Designing a minibinder against a DUF2691 domain-containing protein

A phenylalanine in a loop near the target's C-terminus lies where two helices of the starting binder meet the surface. The target is a DUF2691 domain-containing protein from Sporomusaceae, and the binder has 91 residues. All structures and binding effects here are computed, not measured.

Target sequence: MYRGIRFQIPNEYGKFIAGILEPIDCVNFEWRVDFHTEIWKSVNGKLGEELFPDSVIKGADFFDLINSNTYYLIFANIQAYPEGSTSQSRIHKYEDFIASECQIIMLVADSSYVDVYCKEPLLIEKMHENAKSKGFESLKYIDENDSRTGIFV

Starting binder: MSEEERRKYAEMVLARLAAMAAGRSKVNPANLELFLAFIENGLVDELLDIAEDVYGKGYREKLAVYADKIAKAPEEERERLFREFIEALRR

Modelled complex:
Amino acid sequence: MYRGIRFQIPNEYGKFIAGILEPIDCVNFEWRVDFHTEIWKSVNGKLGEELFPDSVIKGADFFDLINSNTYYLIFANIQAYPEGSTSQSRIHKYEDFIASECQIIMLVADSSYVDVYCKEPLLIEKMHENAKSKGFESLKYIDENDSRTGIFV
Amino acid sequence: MSEEERRKYAEMVLARLAAMAAGRSKVNPANLELFLAFIENGLVDELLDIAEDVYGKGYREKLAVYADKIAKAPEEERERLFREFIEALRR
């Protein structure tokens, strides 16, 4: 059973969050951006302010931020929760994710390494097809035999 | 710093160590300085607790030993010890 997808993005400015999450209807979720997420807007070719102004962001605002800006990803832990979720549990391992209300986790390390975990199998397939069409490198499924224990950054 | 903030900070440090051990991040001076600052602020216990919960007692033991070694080491030895530490986490 697939848990998600893993791939690499170019180490450069872009709209990679929007690209990665294109198959997802972002407006239908409440998005949570974890503490020390490092994503910087590009302003006139230079690093500007952080992309996300808050740790909890409404879906419409999240959609606007990731599509209206160019940014540089360094580290990211971005989670999609159903609207109205009151869950406050920290997610450390896959079992925590499954037990939580969280539907999608996107993890980025060192500007290039991306893991996306998702509960909905059809969305995993759509995200895989999307990543393939965009040419993201080293694309593979994450299955139950994956060696990654801690799913946070 | 609140208890929640200390815990989140410990999670970040652990994640960066694990990323370096797994080859998802470079072993670099910025991460060493982050680790040193974390130790100097007395946050190691939070890190050890989370590490044991997520990765097990072996991981906790390595973190405890190397946090102590690196904190006591002369500046010129710290990068070498940090690389040795990351290698120890890889197993």
């Amino acid at each position: 059973m697939y848990r998600g997808i893993r791939f690499q993005i170019p180490n450069e400015y872009g709209k990679f969050i929007a690209g990665i999450l294109e198959p997802i209807d972002c407006v239908n979720f409440e998005w949570r951006v974890d503490f020390h997420t490092e994503i910087w807007k590009s302003v006139n070719g230079k690093l500007g302010e952080e992309l996300f102004p808050d740790s909890v962001i409404k879906g419409a605002d999240f959609f606007d931020l990731i599509n209206s800006n160019t940014y540089y990803l360094i580290f990211a832990n971005i989670q999609a929760y159903p609207e109205g979720s009151t869950s406050q549990s920290r997610i450390h391992k896959y079992e925590d994710f499954i037990a939580s209300e969280c539907q999608i986790i996107m993890l980025v390390a060192d500007s290039s390494y991306v893991d996306v975990y998702c509960k909905e199998p059809l969305l995993i397939e759509k995200m895989h097809e999307n990543a393939k069409s965009k040419g993201f490198e080293s694309l593979k499924y994450i299955d139950e035999n994956d060696s990654r224990t801690g799913i946070f950054v | 710093m609140s208890e929640e903030e200390r815990r989140k900070y410990a999670e970040m440090v652990l994640a960066r160590l694990a990323a370096m051990a797994a080859g998802r991040s470079k072993v670099n001076p910025a991460n060493l300085e982050l680790f040193l600052a974390f130790i100097e602020n007395g946050l190691v216990d939070e890190l050890l607790d989370i590490a044991e919960d997520v990765y097990g007692k072996g991981y906790r033991e390595k973190l405890a030993v190397y946090a102590d070694k690196i904190a006591k080491a002369p500046e010129e030895e710290r990068e070498r010890l940090f690389r040795e530490f990351i290698e120890a986490l890889r197993r």

That phenylalanine, target F152, touches binder E11, L14 and A15 in helix 1 and V54 in helix 3. Binder E11 and R16 form salt bridges with target R90 and E38, and the loop after helix 1 reaches target D110, Y113 and R148. Every substitution below is in the binder, and each variant is made from and compared with the running best, initially the starting design.

1. Does Y9D/S25K hurt or help binding? Result: It is predicted to hurt badly. In the starting design, Y9 only grazes target F35 and H36, while loop residue S25 rests against target D110. Lysine might seem a natural partner for that aspartate, but the variant has no reliable bound structure in which to check. With both substitutions made together, neither can be blamed alone.

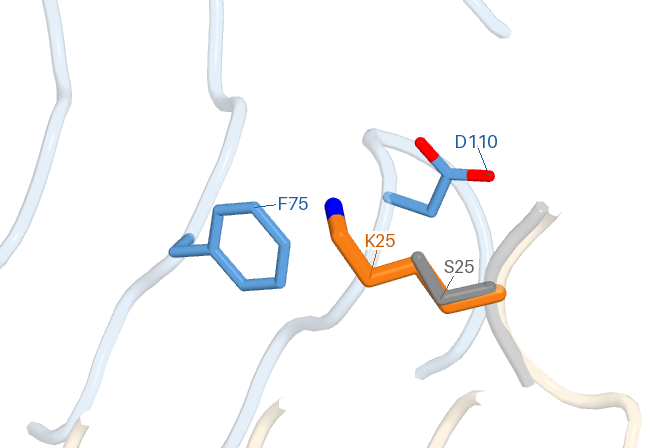
S25K near target F75 and D110, overlaid on the earlier pose, with the old side chain gray, the new one orange and target residues blue. These views use one predicted model apiece and draw its polar contacts as dashes; only those that persist from model to model count as bonds in the text.

2. Does Y9D/Y55H make the binder bind better? Result: No, predicted binding is far worse. Y55, in helix 3, lies against target T149 and G150, and histidine offers a smaller, more polar ring. Where this variant would sit is uncertain. Y9D, which puts a charge near the aromatic ring of target F35, is a suspect shared with variant 1, but it is never tested alone.

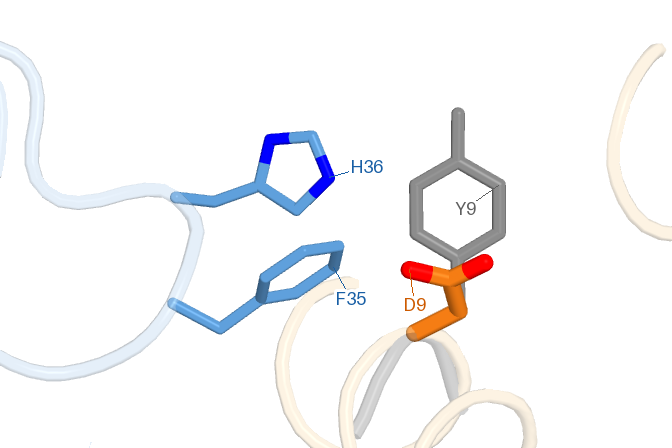
Y9D beside target F35 and H36, overlaid on the earlier pose.

3. Is M12F worth making? Result: Probably not; binding is predicted to fall. M12, in helix 1, packs against target H36. Phenylalanine can stack with histidine in principle, but no dependable binding arrangement emerges. A rigid ring may fit less easily here than the flexible methionine chain.

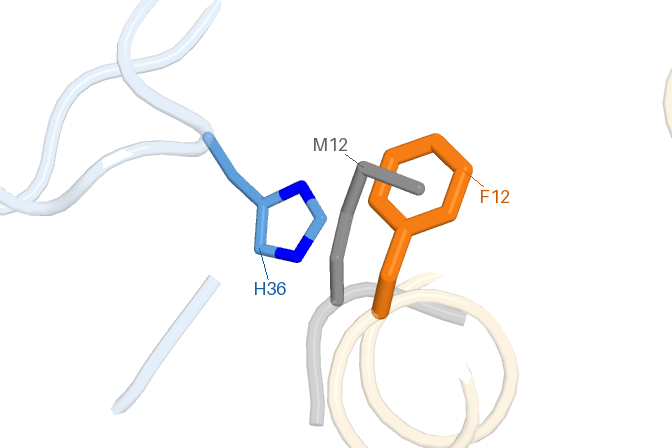
M12F beside target H36.

4. Does R24S help or hurt? Result: It hurts, with a large predicted loss. Loop residue R24 leans on target Y113 and R148. Serine removes the close approach of two positive charges, but also the long side chain that makes those contacts, and the binder's placement becomes doubtful. The reach of arginine may be worth more than the repulsion costs.

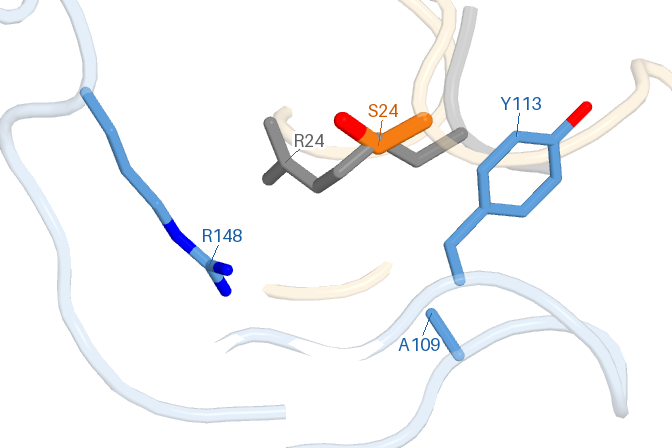
R24S with target A109, Y113 and R148.

5. Does I50N/V54A improve binding? Result: No, the variant is expected to bind worse. Both positions are in helix 3, where I50 just brushes target H92 and V54 nestles against target H92, K93 and F152. One substitution adds polarity and the other removes bulk, so together they plausibly weaken a nonpolar patch. No trustworthy model of the complex shows which matters more.

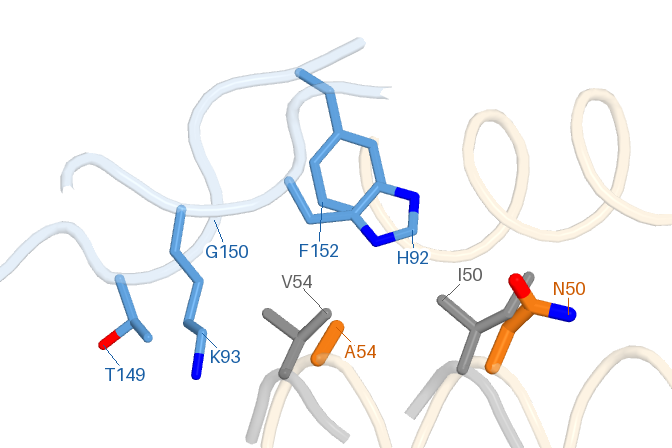
I50N/V54A near target H92, K93 and F152, overlaid on the earlier pose.

6. Is M12I a worthwhile substitution? Result: Probably not, as predicted binding drops. Isoleucine keeps the position beside target H36 hydrophobic, but it branches close to the backbone, and its new contacts cannot be assigned reliably. Taken with M12F, this suggests that the position prefers a slender, flexible chain and that hydrophobicity alone is not enough.

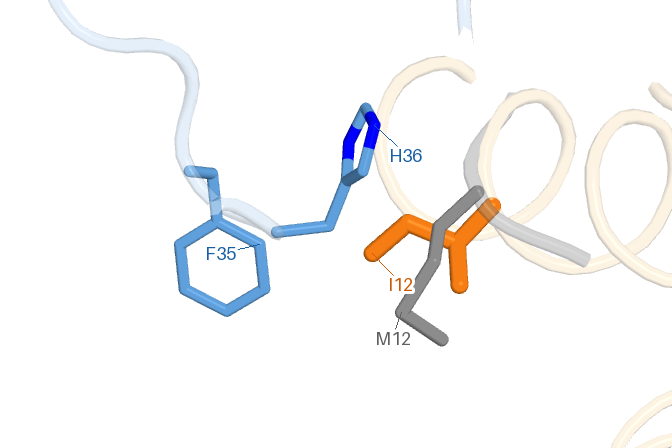
M12I beside target F35 and H36.

7. Does A15L hurt or help? Result: It is predicted to hurt. The methyl group of A15, in helix 1, already meets target F152 and V153. Leucine suits those neighbors chemically, yet the variant finds no convincing way to dock. The likely explanation is that the helix lies too close to the target to admit a larger side chain.

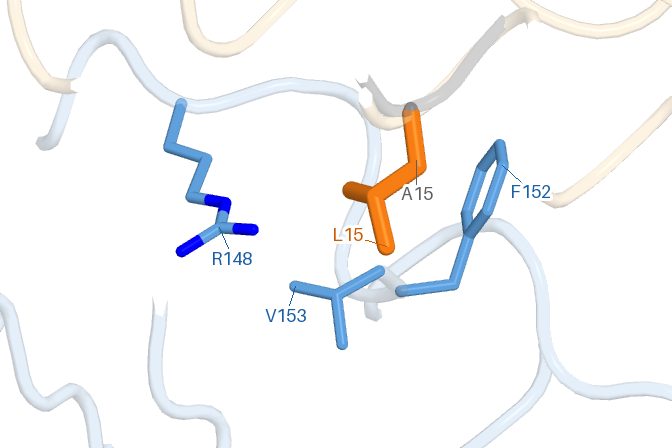
A15L near target R148, F152 and V153, overlaid on the earlier pose.

8. Does A19Y make the binder bind better? Result: Yes, predicted binding goes up. A19, a turn along helix 1 from A15, has no lasting contact with the target. Tyrosine reaches target A109, T149 and V153 and hydrogen bonds to target D115, apparently filling unused space with a ring for the nonpolar surface and a hydroxyl for the acid. Binder R24 also moves from target R148 to lie against R6, another positive residue, and gains a salt bridge with D146, while binder Y55 loses contact with target G150. A19Y joins the running best.

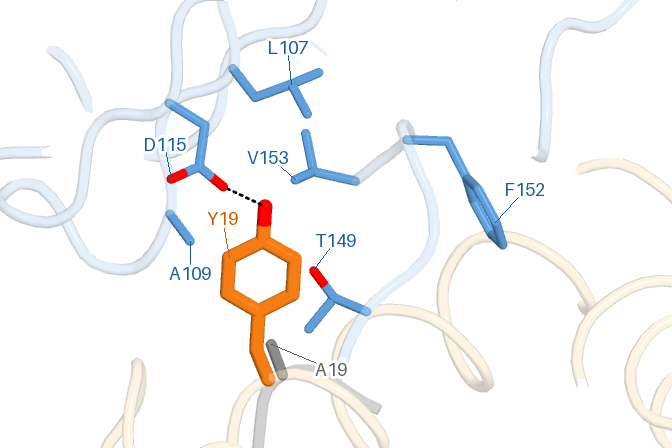
A19Y among target L107, A109, D115, T149, F152 and V153.

9. Is Y9L worth trying? Result: Probably not; a steep fall in binding is predicted. In the running best, Y9 packs against target F35 and H36. Leucine stays nonpolar but gives up the ring and hydroxyl, leaving the bound arrangement unresolved. This single substitution suggests that tyrosine itself matters here, as would also fit the earlier variants containing Y9D.

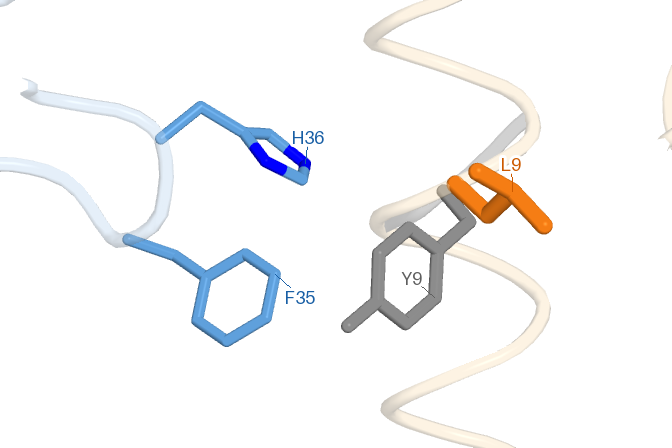
Y9L beside target F35 and H36.

10. Does R24N help or hurt? Result: It hurts heavily in the prediction. R24 now lies against target R6, forms a salt bridge with D146 and hydrogen bonds to T149. Asparagine can make hydrogen bonds, but it is short and neutral, and the model cannot place this variant with certainty. As with R24S, lost length, lost charge or both could be responsible.

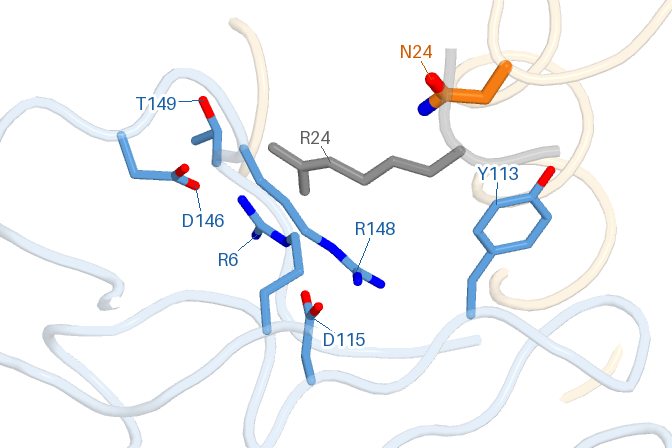
R24N with target R6, Y113, D115, D146, R148 and T149.

11. Does I50L strengthen binding? Result: Yes, a gain is predicted. Isoleucine hardly reaches target H92, whereas leucine, the same size but branched farther out, settles against it. Leucine also tends to favor helices, which may help helix 3. The gain comes although binder Y9 loses its packing with target F35 and H36, and binder Y19 its hydrogen bond to target D115, so neither interaction appears indispensable. I50L is carried forward with A19Y.

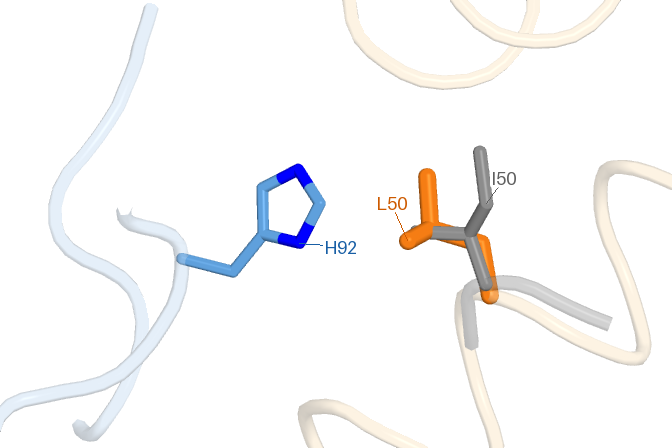
I50L beside target H92.

12. Is A15L worth making now that Y19 and L50 are present? Result: Probably not; predicted binding falls sharply. A15 still sits against target F152 and V153, and leucine again yields no credible complex. Seeing a loss in both backgrounds supports the inference that space here is tight.

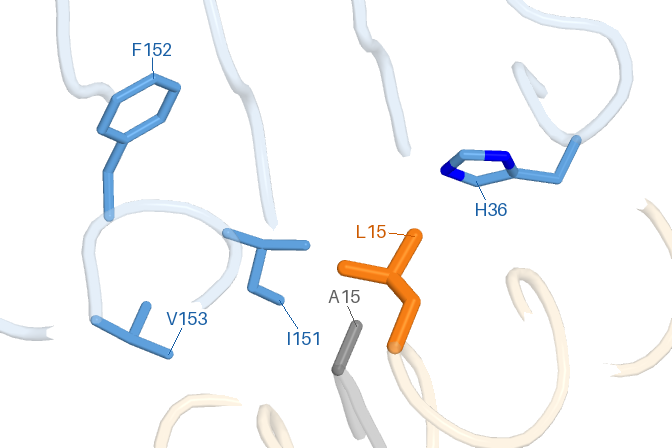
A15L with target H36, I151, F152 and V153.

13. Does K8S/L50Q hurt or help? Result: It is expected to hurt greatly. K8, in helix 1, packs against target F35 and makes a hydrogen bond involving backbone with target H36, while L50 covers target H92. Serine shortens the first side chain and glutamine makes the second polar. Either could cost nonpolar contact, but the variant's position on the target is unclear and the effects cannot be separated.

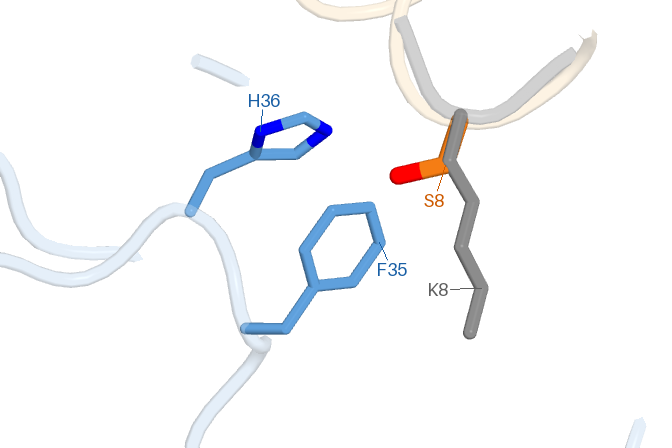
K8S near target F35 and H36, overlaid on the earlier pose.

14. Does Y19R make the binder bind better? Result: No, predicted binding is weaker. Here tyrosine packs against target A109 and V153, while arginine keeps only the A109 contact and forms no salt bridge with nearby target D110 or D115. This spot seems to reward a broad ring more than a positive charge. Elsewhere, binder E11 gains a hydrogen bond to target H36 as binder M12 loses its contact with that residue.

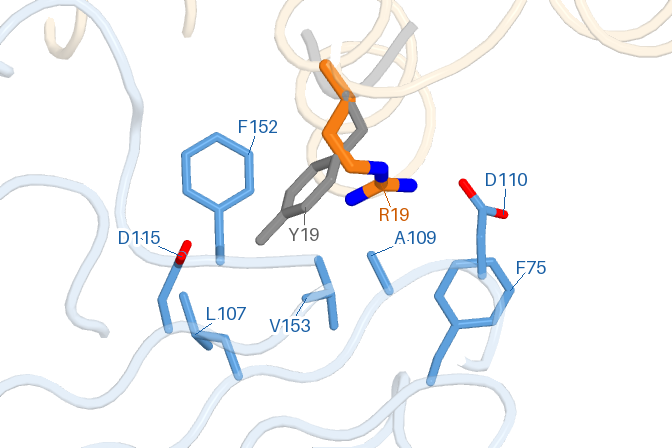
Y19R among target F75, A109, D110, D115 and V153.

15. Is A15S/S25G worth making? Result: Probably, yes; a gain in binding is predicted. Serine is small enough to keep the contacts of alanine with target F152 and V153. Glycine gives up the hydrogen bond from S25 to target D110 and only skims D110 and Y113, though its flexibility may let the loop settle. Binder E11 gains packing and a hydrogen bond with target H36, while binder M12 loses that contact. These changes do not clearly explain the gain, and neither substitution can be credited alone. Both are kept.

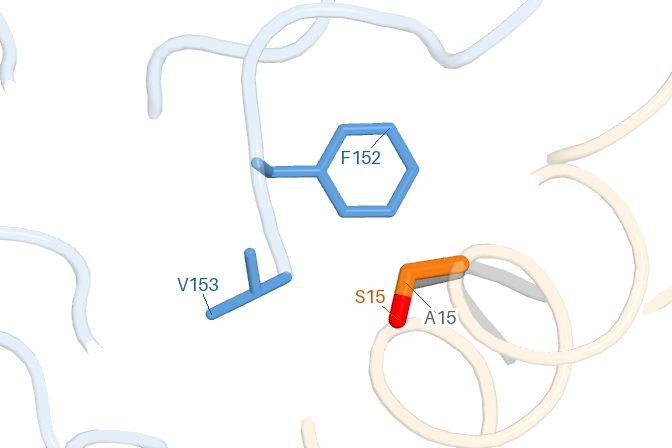
A15S beside target F152 and V153.

The best design overall carries A15S/A19Y/S25G/I50L. It is predicted to bind far better than the start, and its interface is modelled with confidence.

Final binder: MSEEERRKYAEMVLSRLAYMAAGRGKVNPANLELFLAFIENGLVDELLDLAEDVYGKGYREKLAVYADKIAKAPEEERERLFREFIEALRR

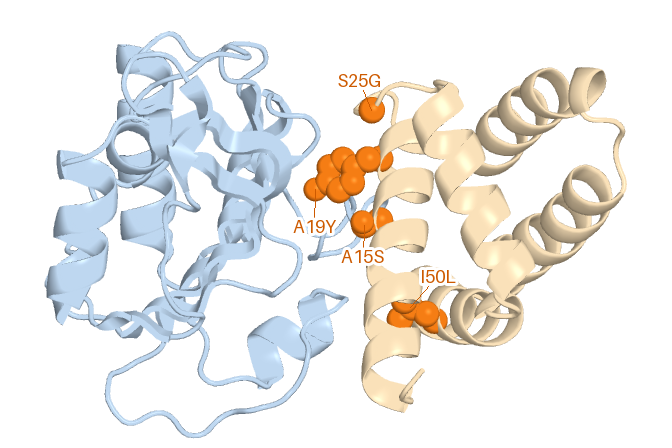
The final complex, with the target pale blue, the binder pale orange and side chains that differ from the start as orange spheres.

The predictions favor a binder that fits closely around target F152 and V153, with a small alanine or serine at binder position 15 and a tyrosine at 19 reaching target A109, T149 and V153. In helix 3 they favor nonpolar L50 and V54 against target H92, with Y55 lying on target T149 and G150, although V54 and Y55 are changed only in pairs of substitutions. The loop does best with the long, charged R24, which ends up against target R6 and Y113 and in a salt bridge with D115, and it accepts glycine at 25.

Around this core, binder K8 packs against target F35, binder L14 against target F152, and binder K26 makes a backbone hydrogen bond with target D110. Binder E11, R16 and D53 pair with target R90, E38 and K93, respectively, though none of these salt bridges is tested by substitution. The predictions also favor keeping binder Y9 and M12, even though neither holds a steady contact in the final model. They argue against leucine at 9 or 15, ringed or branched replacements at 12, arginine at 19, short neutral side chains at 24 and, less certainly, polar residues at 50.